Interviewer: What is the target, and where does the antibody sit on it?

Designer: It is a SpoIIAA-like protein from Actinomycetes. The site is mostly helical, with adjoining loops, and mixes charged and hydrophobic side chains. All structures and binding effects here are computed, not measured.

Interviewer: The target sequence is: MLATLPDAPANVLAFRAVGSVHADDYRTVLDPAIDRVIADGGTVNLALVFGDDFDGYSFGALWQDARLESKPATSWGRIALITDHTAVAEIIHAIAFLFPCELQIFRTSAKDKAMTWASRAPERPTRTDAAP

The starting antibody Fv, numbered sequentially along each chain, is: VH: EVQLQQSGPELVQPGASVKISCKTSGYTSRRYIIHWVKQSHGKSLEWIGGIIAVIGFTSYKQSFKDKATLTVDKSSSTAYMELNSLTSEDSAVYYCATNNLDYWGQGTLVTVSA VL: DILLTQSPAILSVSPGERVSFSCRASQSVRSELHWFQQRINGSPRLLIEYASTLQSGIPSRFSGSGSGTDFTLTINSVESEDIADYYCQQDGGKVLTFGSGTKLEIK

Predicted starting complex, target first:
């Protein structure tokens, strides 16, 4: 499931992946939250944490019916992926083309840095696979 | 409008291989997935595997990992499934379908002769 | 793998009757259960996604309900064009699975 993280910056949608993540988590949690930010005229900044309590994706989540590509490309800010799982990082890189925005992967030890980075306006950053 | 056109019927000998094609048209998104589904005569549908067209990432049902190979040719918008080491149990109609199985090809009959 | 059990194997009804198709999952798929129609010599056709969401172009006489492990497809008033096999399908597990199907016959 996708659980809302407390104490995220006010302009960052922050979630933790807990147990199995399903297509329904995208449909009922993530997608409506994104739509609300867009409807309010805001920039969508997203932080996703894949920690020790993450057990993987359902098959449906991989073939998503989430309407992420239907969102205006200009509405996207930054996406921070916070994980120590190499398999998660590889899967996310494989689907990154769905996100027409800046995406960066952080280790779980750098969670606060990731939240700060995601809260800032997009720049032309150097391409990185893992943030120092 | 999305359409999937599959290659025609195949009659093959046991032990041979066959390669089925699935040409897609009408796509507006690069994030489509092609699934392959088996239906033996008078039996239920069985998912074989899927491929994310733009990157070639594949996933297979365990029982088909050694039987089927999924590929895509991006330049022709054509997905392929190769079935190897055919037996009579592989005689079936094979479908391709997109994404959440929302669009389906017409099916390809494979008959493995005795 | 998540097993989907459909019952009954055959439904035989008169035109205009209400009919319901049952699908039970061996473990929870939440709402990640979908319904398909397959007419004789036809390809499967998606009717309902996520238990209850009717696909575009599907007649409103079709509806779906349920969550977790117990799901129902309903046709309010059966028409002759509804003669087909009906399958449930889940993608809430690690792989896709289909039910064994229920055949709809019209008297």
């Amino acid at each position: 499931m996708l659980a809302t993280l407390p104490d995220a910056p006010a302009n960052v949608l922050a979630f933790r992946a807990v147990g199995s993540v399903h297509a329904d988590d995208y449909r009922t949690v993530l997608d409506p939250a994104i739509d609300r930010v867009i409807a309010d005229g805001g920039t969508v900044n997203l932080a996703l944490v894949f920690g020790d309590d993450f057990d993987g994706y359902s098959f449906g989540a991989l073939w998503q019916d989430a309407r992420l590509e239907s969102k205006p490309a200009t509405s996207w800010g930054r996406i921070a992926l916070i994980t120590d799982h190499t398999a998660v990082a590889e899967i996310i890189h494989a689907i990154a083309f769905l996100f027409p925005c800046e995406l960066q992967i952080f280790r779980t030890s750098a969670k606060d840095k990731a939240m700060t980075w995601a809260s800032r306006a997009p720049e032309r950053p150097t391409r990185t696979d893992a943030a120092p | 409008e999305v359409q999937l056109q599959q290659s025609g019927p195949e009659l093959v000998q046991p032990g041979a291989s066959v390669k089925i094609s699935c040409k897609t048209s009408g796509y507006t998104s690069r994030r489509y997935i092609i699934h392959w589904v088996k239906q033996s005569h008078g039996k239920s549908l069985e998912w074989i595997g899927g491929i994310i067209a733009v990157i070639g990432f594949t996933s297979y049902k365990q029982s088909f990992k050694d039987k089927a190979t999924l590929t895509v040719d991006k330049s022709s918008s054509t997905a392929y499934m190769e079935l190897n080491s055919l037996t009579s149990e592989d005689s079936a109609v094979y479908y391709c379908a997109t994404n959440n199985l929302d669009y389906w090809g017409q099916g390809t009959l494979v008959t493995v002769s005795a | 793998d998540i097993l989907l059990t459909q019952s009954p194997a055959i439904l035989s009804v008169s035109p205009g009757e209400r009919v319901s198709f049952s699908c039970r999952a061996s473990q929870s798929v939440r709402s990640e259960l979908h319904w398909f129609q397959q007419r004789i010599n036809g390809s499967p056709r998606l009717l309902i996604e996520y238990a209850s969401t009717l696909q575009s172009g599907i007649p409103s006489r079709f509806s779906g309900s349920g969550s977790g492990t117990d799901f129902t497809l309903t046709i309010n008033s059966v028409e002759s064009e509804d003669i087909a096999d009906y399958y449930c399908q889940q993608d809430g597990g690690k792989v896709l699975t289909f039910g064994s199907g229920t055949k709809l016959e019209i008297k």

What happens with heavy G50D + light G93A?

Designer: Heavy G50, in CDR-H2, has no steady contact, while light G93, in CDR-L3, makes a backbone hydrogen bond with target F59. The pair is predicted to bind worse, and no reliable pose emerges. Either added side chain might crowd the interface, but the effects cannot be separated.

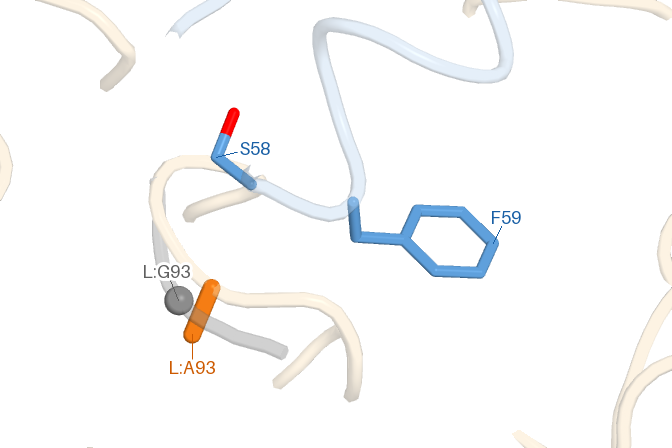
Light G93A is overlaid on the parent's pose near target S58 and F59, with the old side chain gray, the new one orange and target residues blue. Throughout, dashed lines are the polar contacts of just the one model drawn; the description keeps to bonds found in a majority of the models.

Interviewer: What about light S52T?

Designer: This CDR-L2 serine makes no lasting contact. Predicted affinity stays about level. Threonine also stays clear of the target, which probably explains the tolerance, although heavy R31 loses its salt bridge to target E69.

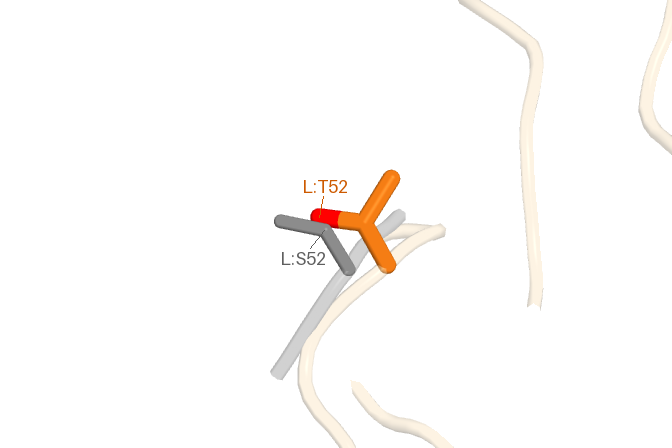
Light S52T is shown with no target residue close enough to draw.

Interviewer: And heavy G50V + light R30S?

Designer: Heavy G50 is off the target, whereas light R30, in CDR-L1, lies against target H22 and forms a salt bridge with D25. Predicted affinity falls. The variant's placement is uncertain, so lost charge pairing and crowding by valine are both only possibilities.

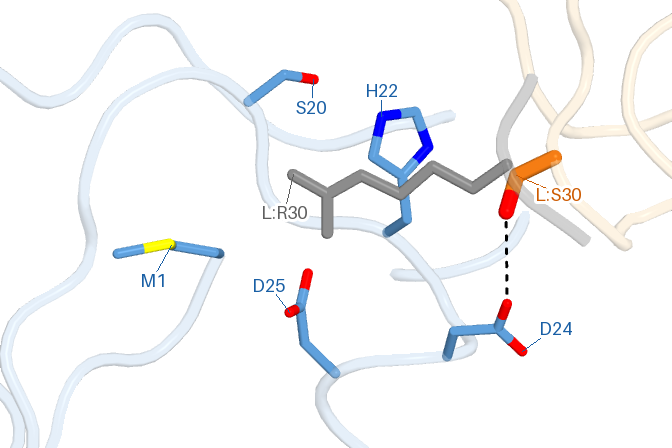
Light R30S is shown with target S20, H22, D24 and D25.

Interviewer: What does light S31T do?

Designer: The serine, in CDR-L1, hydrogen-bonds to target D24. The edit is expected to leave affinity much the same. Threonine keeps a hydroxyl and that bond, adding another through its backbone, while light D91 loses contact with target F59. The starting design remains the parent sequence.

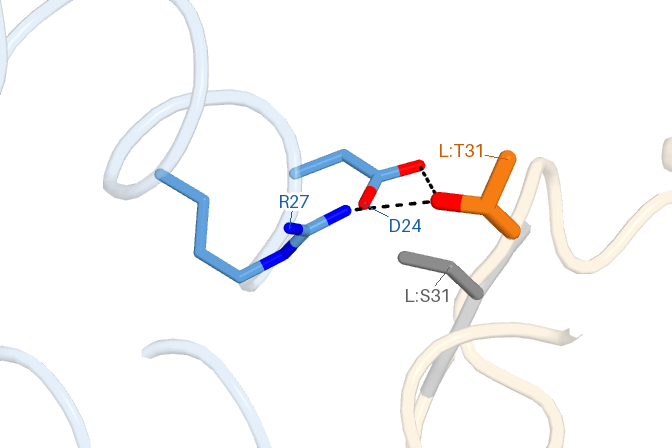
Light S31T is shown beside target D24 and R27.

Interviewer: How does heavy G56D + light G92Y fare?

Designer: Heavy G56, in CDR-H2, has no regular partner, and light G92, in CDR-L3, hydrogen-bonds through its backbone to target H22. This variant is predicted to bind far better and becomes the parent sequence. Tyrosine keeps the bond and packs against H22, while the aspartate stays off the target. Heavy R31 switches its salt bridge from target E69 to D65, and heavy I33 reaches L62. The new ring is a plausible cause, though this round cannot isolate it.

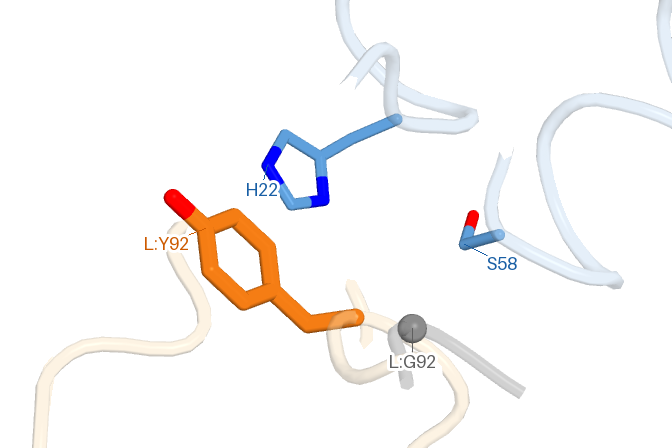
Light G92Y is shown with target H22 and S58.

Interviewer: What comes of heavy N99D + light R30F?

Designer: In the parent, heavy N99 of CDR-H3 rests on target W63, and light R30 touches D24 and pairs with D25. Together the edits are expected to reduce affinity. The aspartate only grazes target Q64, the phenylalanine only brushes D24, and heavy I33 loses F59 and L62. Other heavy residues pick up W63, apparently without compensating. Removing a positive charge from an acidic patch may hurt, as may adding a negative one near tryptophan.

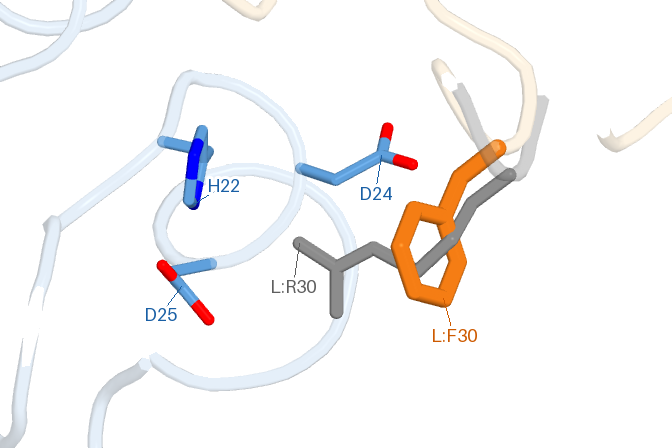
Light R30F is shown with target H22, D24 and D25.

Interviewer: Take heavy G50K + light Y50F.

Designer: Heavy G50 now just skims target F59. Light Y50, in CDR-L2, packs against target A23 and R27 and hydrogen-bonds to Q64. Predicted affinity decreases sharply, and no dependable pose is found. Phenylalanine lacks the bonding hydroxyl, and lysine may not fit near F59. Aspartate, valine and lysine at heavy 50 all accompany predicted losses, suggesting little room there, but each comes with another edit.

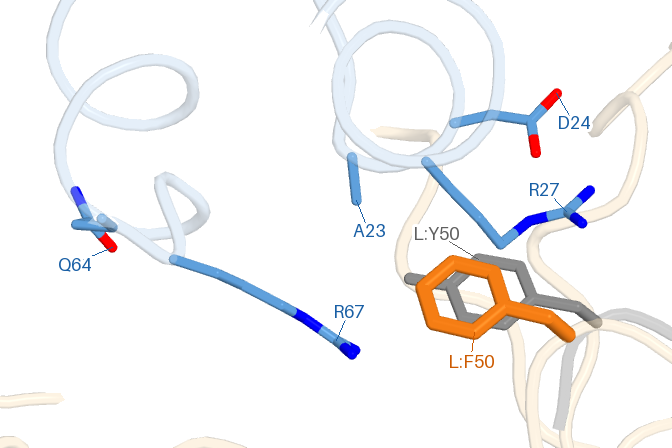
Light Y50F is shown with target A23, D24, R27, Q64 and R67.

Interviewer: And light V29M + Y92F?

Designer: V29, in CDR-L1, is at the fringe of target D24, and Y92 has its packing and backbone bond with H22. Binding is predicted to be about unchanged. Methionine remains marginal and phenylalanine preserves both H22 interactions, so the tyrosine hydroxyl seems dispensable. Neither edit is kept.

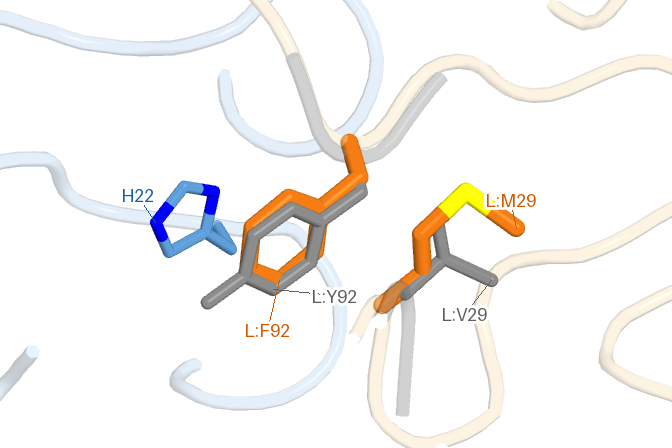
Light Y92F and V29M are shown with target H22.

Interviewer: What about light Y92D?

Designer: It replaces that same ring against target H22, and is predicted to weaken binding. Aspartate still packs there, keeps the backbone bond and even adds a hydrogen bond, but heavy I33 and I52 lose target L62. A broad, neutral ring may seat the antibody better than a small, charged group.

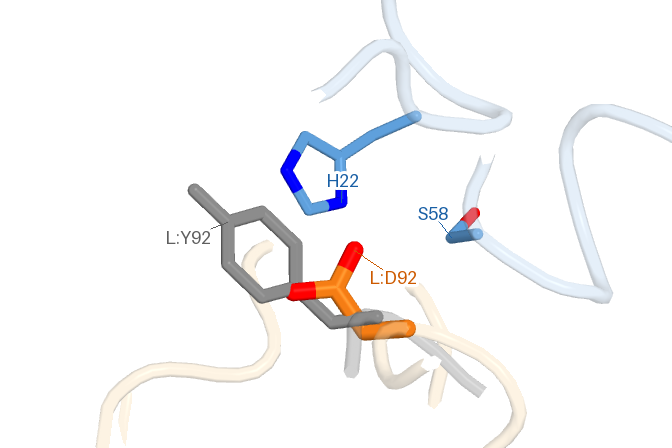
Light Y92D is shown with target H22 and S58.

Interviewer: How about heavy I52Y + light T53D?

Designer: Heavy I52, in CDR-H2, touches target L62, while light T53, in CDR-L2, has no stable contact. Predicted affinity rises, making this the parent sequence. The tyrosine spans target L62 and A66, and the aspartate forms a salt bridge with R27. Heavy F57 also settles against target F59 and L62, and heavy R31 regains its bridge to E69. Wider hydrophobic coverage and matched charges could both contribute.

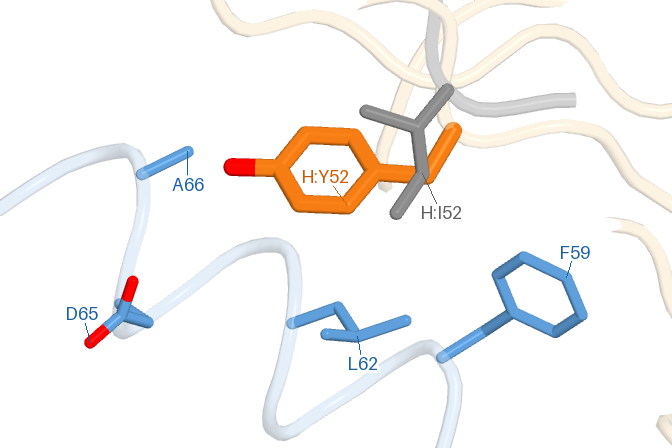
Heavy I52Y is shown with target F59, L62, D65 and A66.

Interviewer: What does light Y92G do?

Designer: It restores the starting glycine where tyrosine lies against target H22. The reversion is predicted to bind far worse. The backbone bond survives, but the packing goes, and light R30, S31 and E32 lose contacts around target D24 and R27. This lone edit shows that the side chain matters in the predictions, perhaps because it also steadies neighboring CDR-L1.

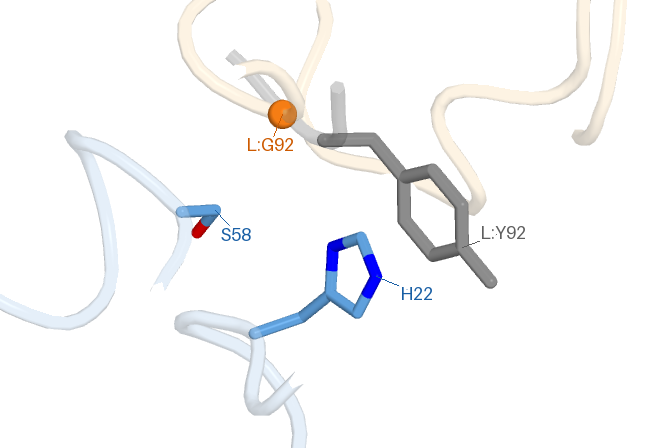
Light Y92G is shown with target H22 and S58.

Interviewer: And heavy Y32L?

Designer: This CDR-H1 tyrosine has no consistent contact with the target. The edit is expected to enhance affinity and joins the parent sequence. Leucine makes no steady contact either, so the contacts do not explain the gain.

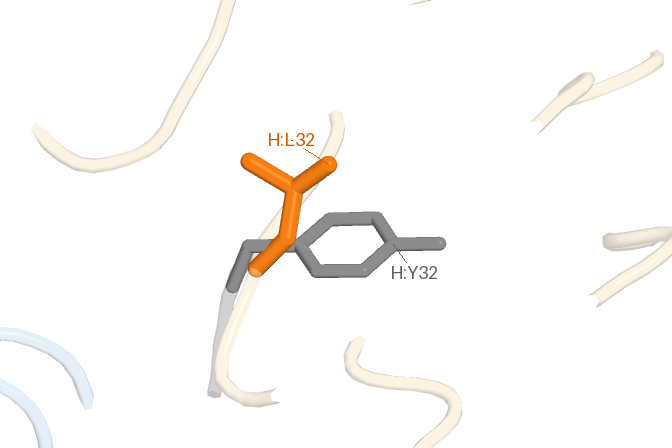
Heavy Y32L is shown with no target residue near enough to draw.

Interviewer: What happens with light D91E?

Designer: D91, in CDR-L3, sits against target G60. Predicted affinity hardly moves, and the edit is not kept. Glutamate preserves the charge and that contact, which may be enough, despite lost polar interactions at heavy R31 and light Y92 and K94.

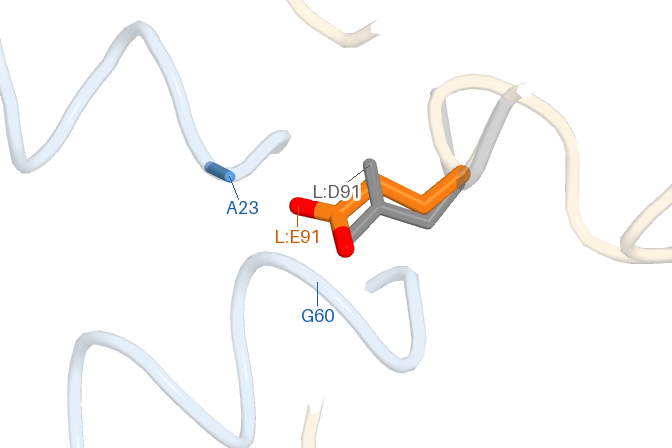
Light D91E is shown with target A23 and G60.

Interviewer: And heavy I33M + H35F?

Designer: Both lie in CDR-H1, where I33 packs against target F59, L62 and W63, and H35 against F59. The pair is predicted to weaken binding greatly. Phenylalanine still touches F59, but methionine has no steady contact, and heavy Y52 and I55 lose target L62 and I91, respectively. Isoleucine's branched shape may be needed, or the larger ring may displace its neighbors.

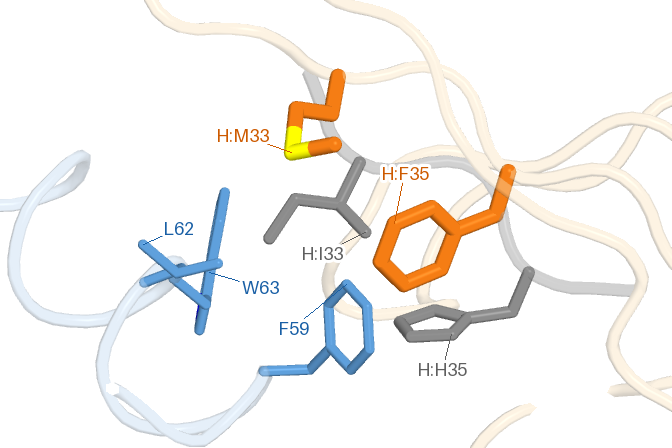
Heavy I33M and H35F are shown with target F59, L62 and W63.

Interviewer: Which design is best overall?

Designer: It carries heavy Y32L + I52Y + G56D and light T53D + G92Y. It is predicted to bind far better than the start, with a confidently modelled interface.

Its sequence is: VH: EVQLQQSGPELVQPGASVKISCKTSGYTSRRLIIHWVKQSHGKSLEWIGGIYAVIDFTSYKQSFKDKATLTVDKSSSTAYMELNSLTSEDSAVYYCATNNLDYWGQGTLVTVSA VL: DILLTQSPAILSVSPGERVSFSCRASQSVRSELHWFQQRINGSPRLLIEYASDLQSGIPSRFSGSGSGTDFTLTINSVESEDIADYYCQQDYGKVLTFGSGTKLEIK

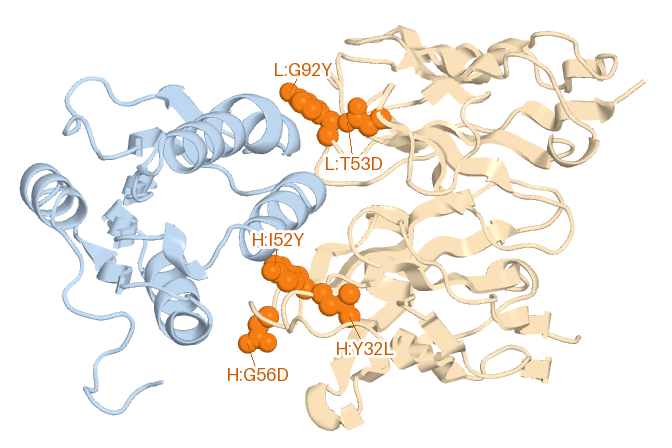
The final complex is shown with the target pale blue, the binder pale orange and side chains that differ from the start as orange spheres.

Interviewer: So what does this target want from a binder?

Designer: The predictions favor an aromatic ring at light 92 against target H22, the best-supported preference. They also favor close hydrophobic packing over target F59, L62 and W63, with heavy I33 reaching across the patch, heavy Y52 and F57 alongside, and heavy H35, W47 and light L96 around F59. Leucine is preferred to tyrosine at heavy 32, for unclear reasons.

Around that core, the favored design matches charges: light R30 with target D24 and D25, light D53 with target R27, and heavy R31 with target E69. Hydroxyls at light 31 and 50 serve target D24 and Q64.

The predictions argue against glycine or aspartate at light 92. With less certainty, since the edits come in pairs, they also discourage enlarging heavy G50 or light G93, removing light R30, making heavy 99 acidic, and reshaping heavy 33 and 35.